# Shaping a nanobody against a TfoX domain protein

The target is a TfoX N-terminal domain-containing protein from Flavobacterium. The site is a mostly helical surface where acidic side chains sit beside hydrophobic patches, and the binder is a 125-residue nanobody.

Target sequence: MPYNELLSLRIEKILIEMNVDFKQKKMFGGNTFMVNDKMCFGIMQEEIMLRVMDEFYETLLEENHVKPMDFTKKIIKGFLFIEKEAFKTDNQLLRWINYGLDFSERGILKHKKKK

Starting nanobody: EVQLVESGGGVVQPGRSLRLSCAASGFDINLYYMHWVRQAPGKGLEWIGNINAVGVTYYNPSLKSLVTISRDDSTNTLYLQMNSLRAEDTAIYYCARSYGYVGSSEDALELLGYWGKGTLVTVSS

Backbone model:
Amino acid sequence: MPYNELLSLRIEKILIEMNVDFKQKKMFGGNTFMVNDKMCFGIMQEEIMLRVMDEFYETLLEENHVKPMDFTKKIIKGFLFIEKEAFKTDNQLLRWINYGLDFSERGILKHKKKK
Amino acid sequence: EVQLVESGGGVVQPGRSLRLSCAASGFDINLYYMHWVRQAPGKGLEWIGNINAVGVTYYNPSLKSLVTISRDDSTNTLYLQMNSLRAEDTAIYYCARSYGYVGSSEDALELLGYWGKGTLVTVSS
């Protein structure tokens, strides 16, 4: 199994409870959650792949169990991998989800005129 | 078990500043959107602004230059700083919680699930 399906269900349930409109997309043997047409977070095996605003990237990278994304042998700034030790509780998981949701809100063209 | 308790209201002179507090219990304020809302006498509710779960603030455009929202995660306390107070700022001020919302002032009000009981601010010469 290329990603933990129970972790995927945990994330899905949190997003539904938050009334977040999302789509799921299978990528690279993992499962990604698309919000506002952006990949914000995903699951690869037992880890969370997380996209964050640049202002948080260096500070979050200093935390235990947070790693840079380097799929292509180059660091991709703004993307983090979060090891399972950093999201054992639902509050810990919600914290990471909130960073990805902030990216979905600020990293897109969310304009009042579109209404 | 969720409780929000506002404080810091009172009578102040026009032109002065005032800082309101909202003590939260039963949840961690850094996991939710936290909002300030006010209601002037005889008027409807007016959304002031919020702070999202990662610390980004959003304000009602008509109040943006007059207010600042902040929080202290270690004391689980939300703050509203108000500057250059006017008689029209006389209102009951509430704090409120939602999971998430970034929108216009009136639309935000429909998504707020938990409210404090409010603190009265009277701006009087």

The structures and binding effects here are model predictions, so experiments might show something different. Residues are numbered sequentially along each chain, without an antibody numbering scheme.

Of the nanobody's three binding loops, CDR1 and CDR2 make the main starting contacts. In CDR1, L31 rests against target N91, L94 and R95, while Y33 hydrogen bonds to target E105. In CDR2, N52 hydrogen bonds to target D102, A53 and V54 gather around target N98, and V56 meets target R106. Each candidate is built from the best design so far, called the parent, and compared with it.

## CDR3 and the contacts around target N98 and E105

Does Y99->D + D107->Y improve the fit to the target? No, predicted binding is about the same, and the parent stays. Both positions are in CDR3. Binder Y99 only grazes target E17 and M18, and the aspartate keeps a faint contact with E17. Position 107 has no lasting contact with either side chain, so there seems to be little at stake in either place.

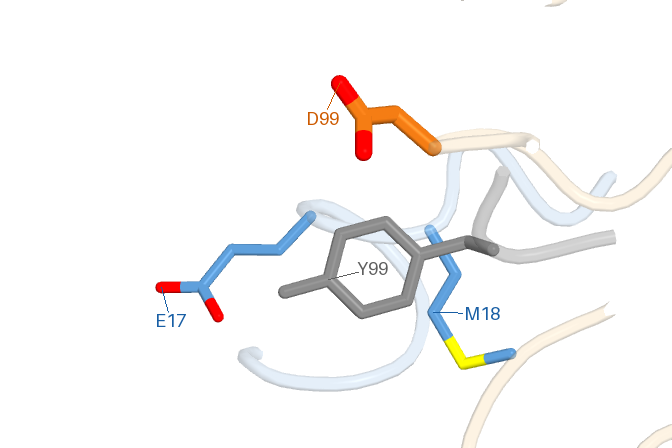
Binder Y99->D beside target E17 and M18, with the old side chain in gray, the new one in orange and the target's residues in blue. Only one of the repeated predictions is pictured each time, with dashes for its possible hydrogen bonds; a bond that most other predictions lack is treated as absent in the text.

What's the verdict on A53->D + Y101->D? Unfavorable: binding is predicted to weaken. In the parent, A53 of CDR2 sits against target N98, while Y101 of CDR3 has no consistent partner. The candidate cannot be placed reliably on the target. Adding negative charges near an acidic surface is a plausible cause, though neither substitution can be blamed individually.

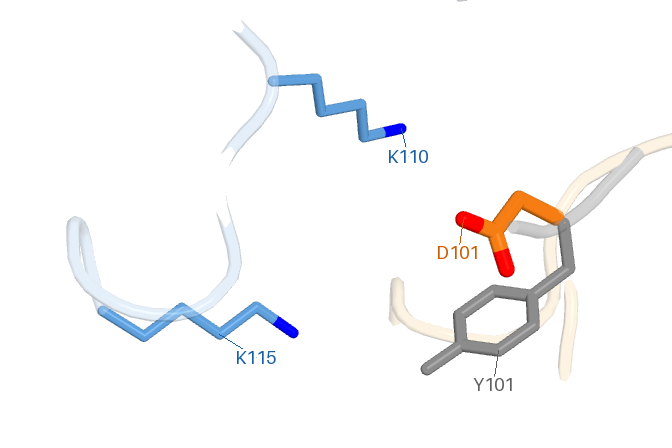
Binder Y101->D, overlaid on the parent's pose, with target K110 and K115.

How does Y33->I compare with the parent in affinity? The predictions match closely, and the substitution is not kept. The CDR1 tyrosine lies against target E105 and hydrogen bonds to it. Isoleucine has no hydroxyl to offer and makes no stable contact, and the nanobody shifts its position. This suggests that the tyrosine's hydrogen bond is dispensable.

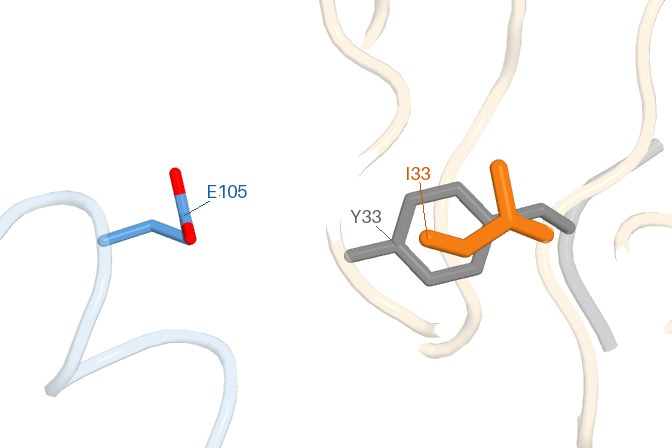
Binder Y33->I with target E105.

## CDR2 beside target D102

Which way does affinity move with Y58->P? Downward, according to the model. Y58 in CDR2 only brushes target D102, E105 and R106, yet the proline candidate has no well-defined binding position. Proline restricts the backbone and removes an amide hydrogen, so the cost may come from disturbing the shape of CDR2.

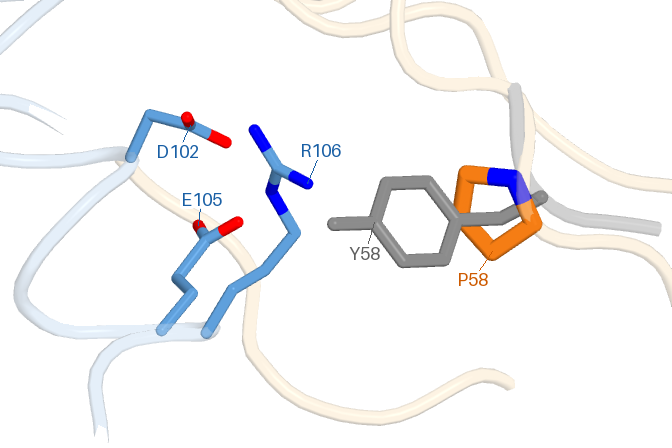
Binder Y58->P with target D102, E105 and R106.

Is N52->Y + D107->L harmful to binding? Yes, the predicted loss is large. The parent's N52 hydrogen bonds to target D102, whereas its D107 makes no regular contact. With both replaced, the model finds no convincing complex. An aromatic ring may fit poorly where the small amide sits, but this pair cannot separate that effect from the leucine's.

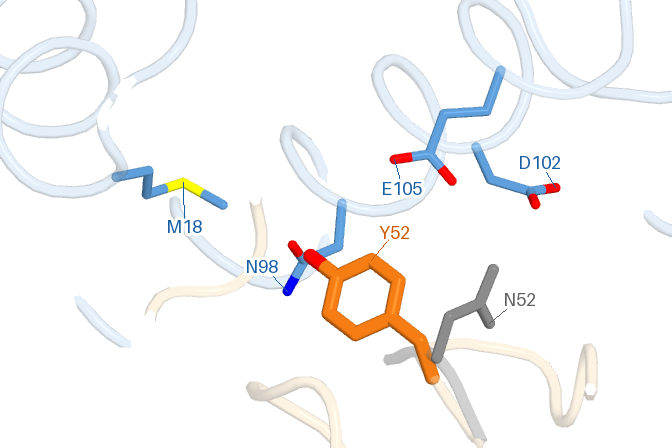
Binder N52->Y, overlaid on the parent's pose, with target M18, N98, D102 and E105.

Does N52->F make the interface more complementary? No, predicted binding worsens, and the nanobody's placement becomes uncertain. Phenylalanine cannot replace the asparagine's hydrogen bond to target D102. A likely difficulty is that it brings a nonpolar ring up to carboxylates, which prefer water or hydrogen bond donors.

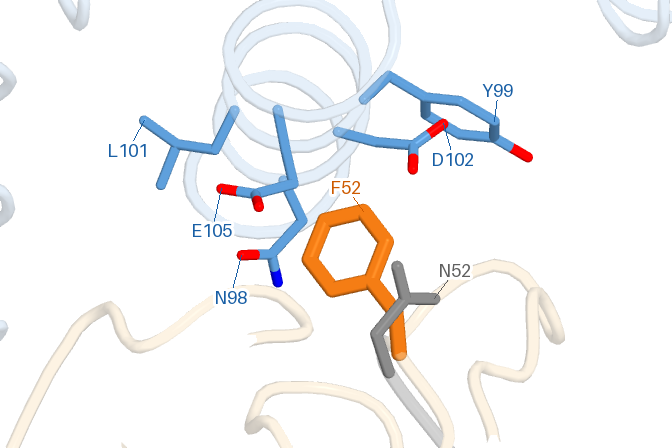
Binder N52->F with target N98, Y99, L101, D102 and E105.

## CDR1 along the helical face

What's the binding verdict on L31->F? Unfavorable, with weaker binding expected. L31 nestles against target N91, L94 and R95, and its backbone hydrogen bonds to target N98. With phenylalanine, no dependable arrangement emerges. Both side chains are hydrophobic, so the larger, flatter ring may simply be a poor shape for this surface.

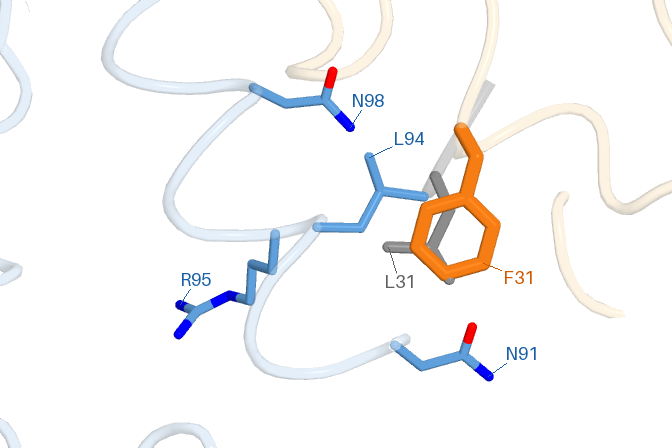
Binder L31->F with target N91, L94, R95 and N98.

How does Y33->N measure up against the parent? It outperforms it in predicted binding and becomes the new parent. The tyrosine's hydrogen bond and packing with target E105 disappear, and asparagine gains no persistent contact in return. Isoleucine gives up the same interactions without a benefit, so the contacts do not explain this gain.

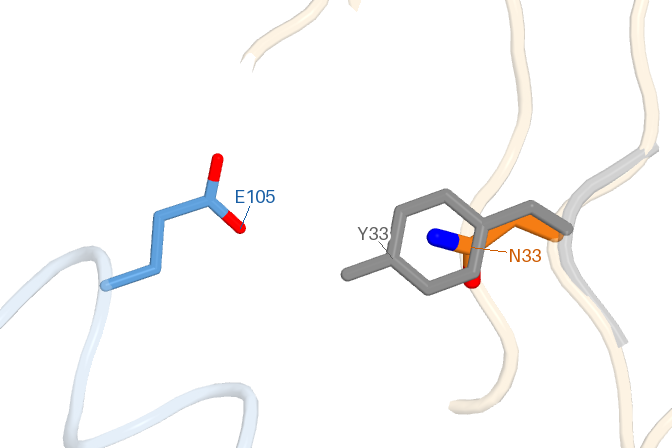
Binder Y33->N with target E105.

Where does affinity go with L31->N? Sharply downward in the prediction. Leucine's seat against target N91, L94 and R95 gives way to a complex that cannot be modelled with confidence. Asparagine is close to leucine in size but polar, and it is probably a poor partner for target L94 and the aliphatic stretch of R95.

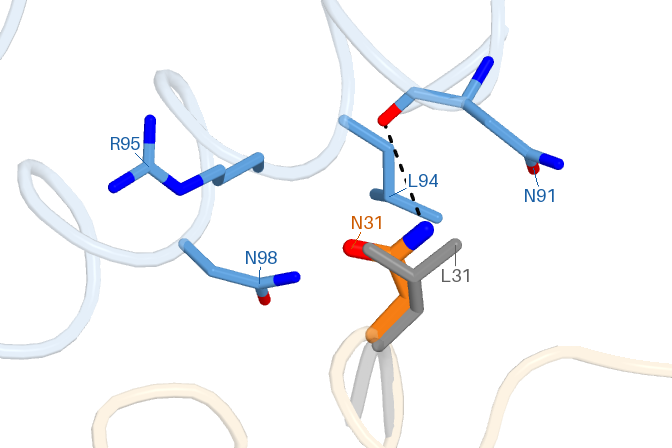
Binder L31->N with target N91, L94, R95 and N98.

## Around target E105

Is G103->D deleterious? Yes, computed binding is far worse. The CDR3 glycine just reaches target E105, and the aspartate candidate finds no settled position. Repulsion between neighboring carboxylates is a reasonable explanation, although the loss of glycine's flexibility could also contribute.

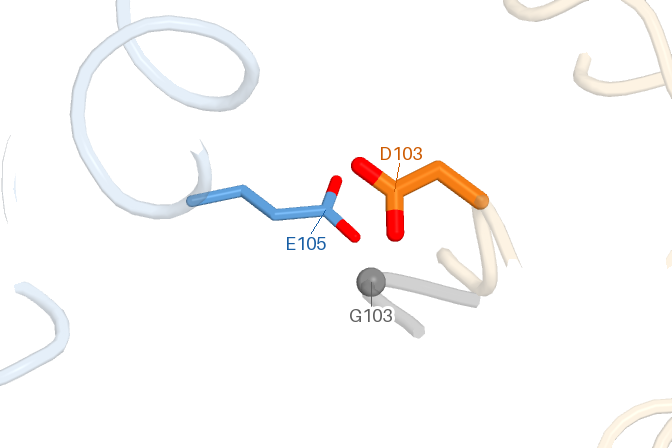
Binder G103->D, overlaid on the parent's pose, with target E105.

Does N52->R improve complementarity with the target? Yes, predicted binding improves, and R52 joins N33 in the parent. This CDR2 position trades a hydrogen bond with target D102 for a salt bridge with target E105. Arginine is long, flexible and positively charged, which suits an acidic patch. Set beside the phenylalanine result, this suggests that position 52 can take a large side chain if its chemistry fits.

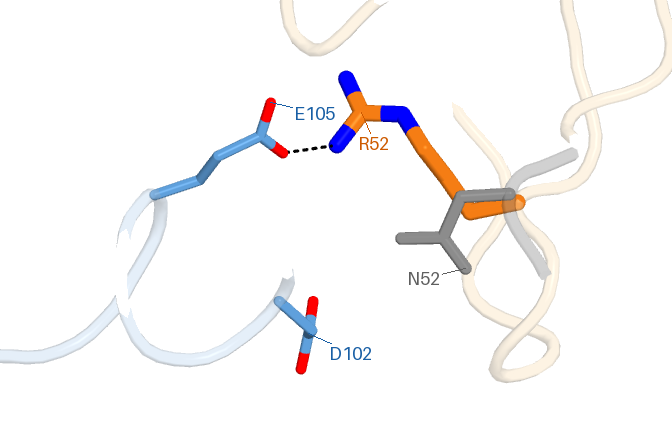
Binder N52->R with target D102 and E105.

What's the verdict on G103->R + A108->P? Indifferent: the model shows no real change in binding, and the pair is not kept. Where glycine only skims target E105, arginine lies against it and hydrogen bonds to target N36. Position 108, also in CDR3, has no regular partner before or after.

Elsewhere, binder R52 loses its salt bridge to target E105, binder Y101 loses the hydrogen bond it now makes to the same glutamate, and binder D28 loses one to target N91. The gains and losses may cancel, perhaps because the arginines compete for E105.

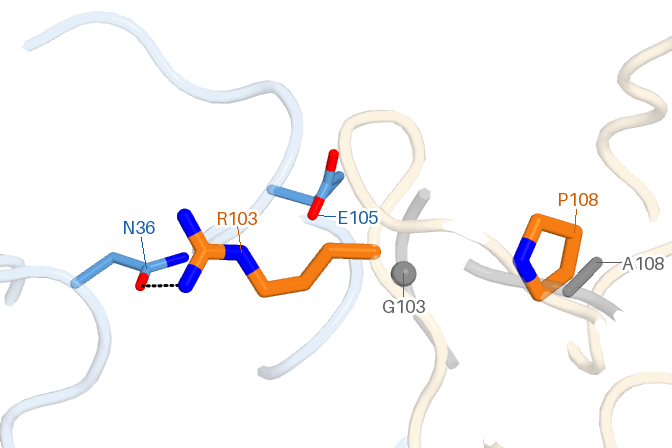
Binder G103->R + A108->P with target N36 and E105.

## CDR3 beside target M18 and N19

How does G100->Y compare with the parent? Its predicted affinity falls short. Glycine lightly touches target M18 and N19. Tyrosine makes fuller contact with N19, and the neighboring binder Y101 gains contact with target V20, but binder Y32 comes away from target M18. That hydrophobic contact may be worth more than the new ones, or the loop may need glycine's freedom.

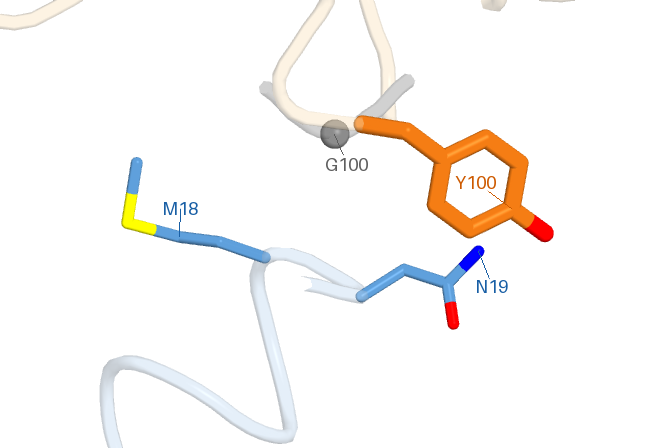
Binder G100->Y with target M18 and N19.

## The side chains flanking target N98

Which direction does affinity take with L31->I? Steeply downward, the model predicts. Leucine's contacts with target N91, L94 and R95 and its backbone bond to target N98 give way to an unresolved binding mode. Isoleucine has the same atoms but branches nearer the backbone. Together with the phenylalanine and asparagine results, this points to a need for leucine's shape as well as its hydrophobicity.

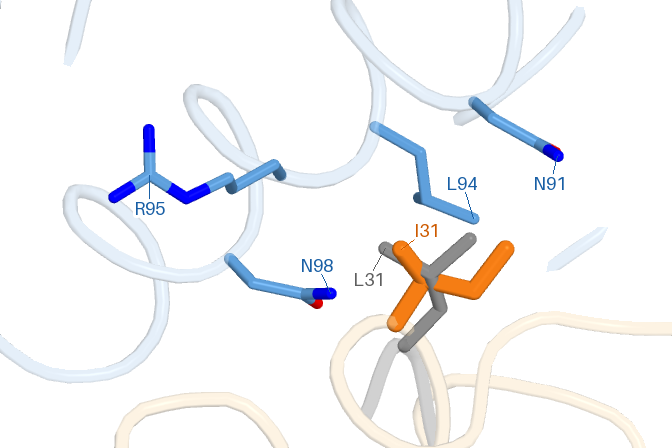
Binder L31->I with target N91, L94, R95 and N98.

Does V54->I hurt binding? Yes, and the predicted penalty is large. At this CDR2 position, isoleucine touches the same target residues as valine: F56, N98, Y99 and D102. The visible loss is elsewhere, between binder Y32 and target M18. The extra carbon may nudge the nanobody out of its seat, though the local contacts do not account for so large a drop.

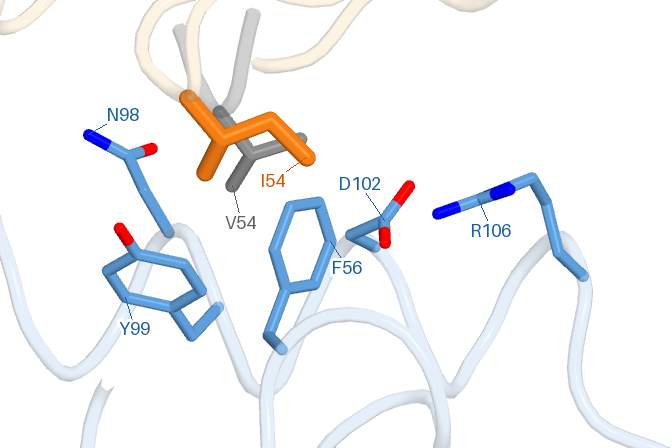
Binder V54->I with target F56, N98, Y99, D102 and R106.

Does V54->W give a better fit? No, modelled binding is far weaker. Valine tucks among target F56, N98, Y99 and D102, while the tryptophan candidate has no trustworthy placement. Since even isoleucine is costly here, there is probably too little room for an indole ring.

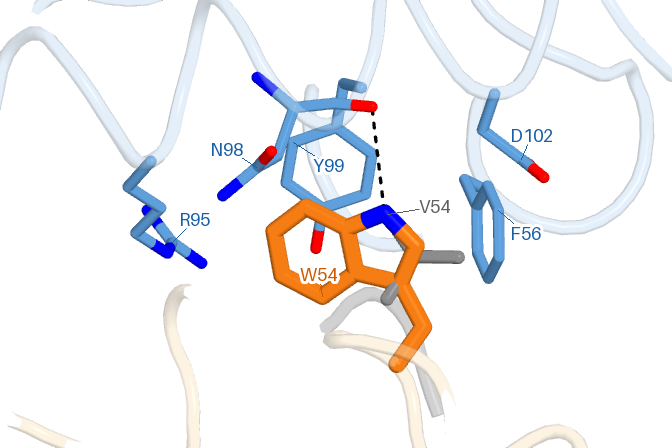
Binder V54->W with target F56, R95, N98, Y99 and D102.

## CDR3 and the target loop at N19 and V20

What's the binding verdict on A108->P + L111->K? Favorable: stronger binding is predicted, and both substitutions enter the parent. Neither old residue has a lasting target contact. Proline has none either, and lysine only grazes target N19. Meanwhile, the hydrogen bonds from binder D28 to target N91 and from binder Y101 to target E105 are lost.

These changes do not explain the gain. Proline might steady CDR3, and lysine might suit the acidic site, but neither is tested alone.

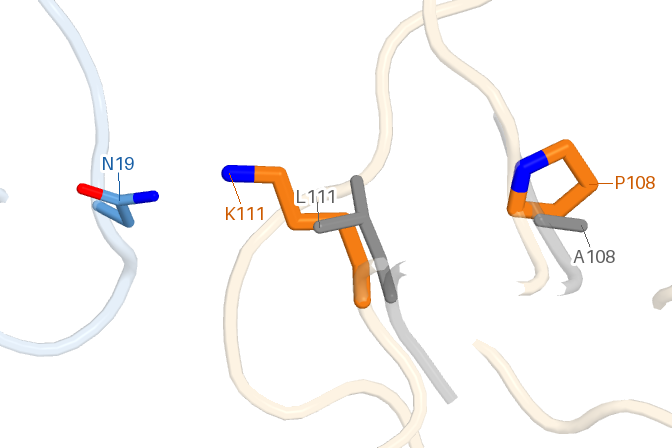
Binder A108->P + L111->K with target N19.

How does Y101->W stand against the parent? It is a close match in computed affinity, so tyrosine stays. In this parent, binder Y101 lies against target M18, L101 and E105, hydrogen bonds to the backbone of target L101, and shares a backbone-to-backbone hydrogen bond with M18.

Tryptophan keeps the backbone bond with M18 and rests on target L101 and D102, giving up the other interactions. Either aromatic ring seems able to serve, perhaps because the backbone link survives.

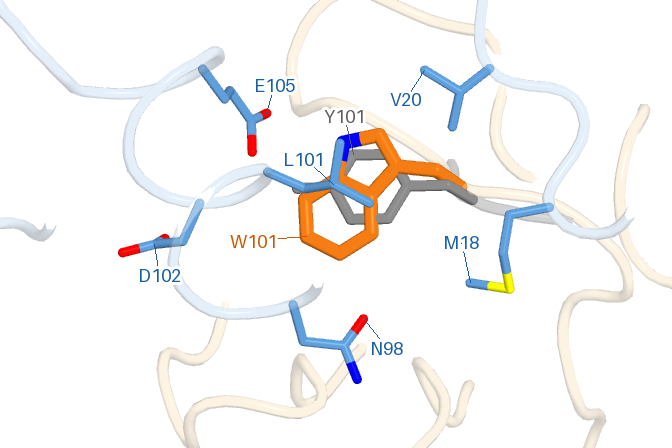
Binder Y101->W with target M18, V20, N98, L101, D102 and E105.

## The whole interface

The best design carries Y33->N + N52->R + A108->P + L111->K. Its predicted binding is far better than that of the starting nanobody, and its interface is modelled with moderate confidence.

Final sequence: EVQLVESGGGVVQPGRSLRLSCAASGFDINLYNMHWVRQAPGKGLEWIGNIRAVGVTYYNPSLKSLVTISRDDSTNTLYLQMNSLRAEDTAIYYCARSYGYVGSSEDPLEKLGYWGKGTLVTVSS

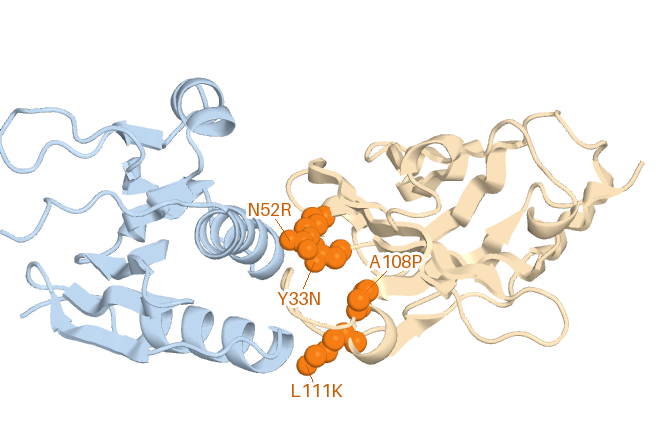
The final complex, with the target in pale blue, the binder in pale orange and the side chains that differ from the start as orange spheres.

The predictions favor a binder with closely fitted aliphatic side chains around target N98. That means leucine at binder position 31 and valine at 54, with the small A53 alongside. Every replacement tried at 31 or 54 weakens predicted binding, and the seemingly mild change to isoleucine is very costly at both.

Aromatic residues carry another part of the modelled interface. Binder Y32 covers target M18 and L94, and binder position 101 accepts tyrosine or tryptophan against target L101 while its backbone bonds to M18.

At the acidic patch of target D102 and E105, the predictions favor hydrogen bond donors and well-placed positive charge. Binder S104 hydrogen bonds to E105 in the final complex. Arginine is the preferred residue tried at binder position 52, although its salt bridge is not among the final model's main contacts. Asparagine at 33 and the P108 and K111 pair are also favored, for less clear reasons.

The changes to avoid in the binder, by these predictions, are aspartate at 103, paired aspartates at 53 and 101, phenylalanine and possibly tyrosine at 52, proline at 58, tyrosine at 100, and any extra bulk at 54.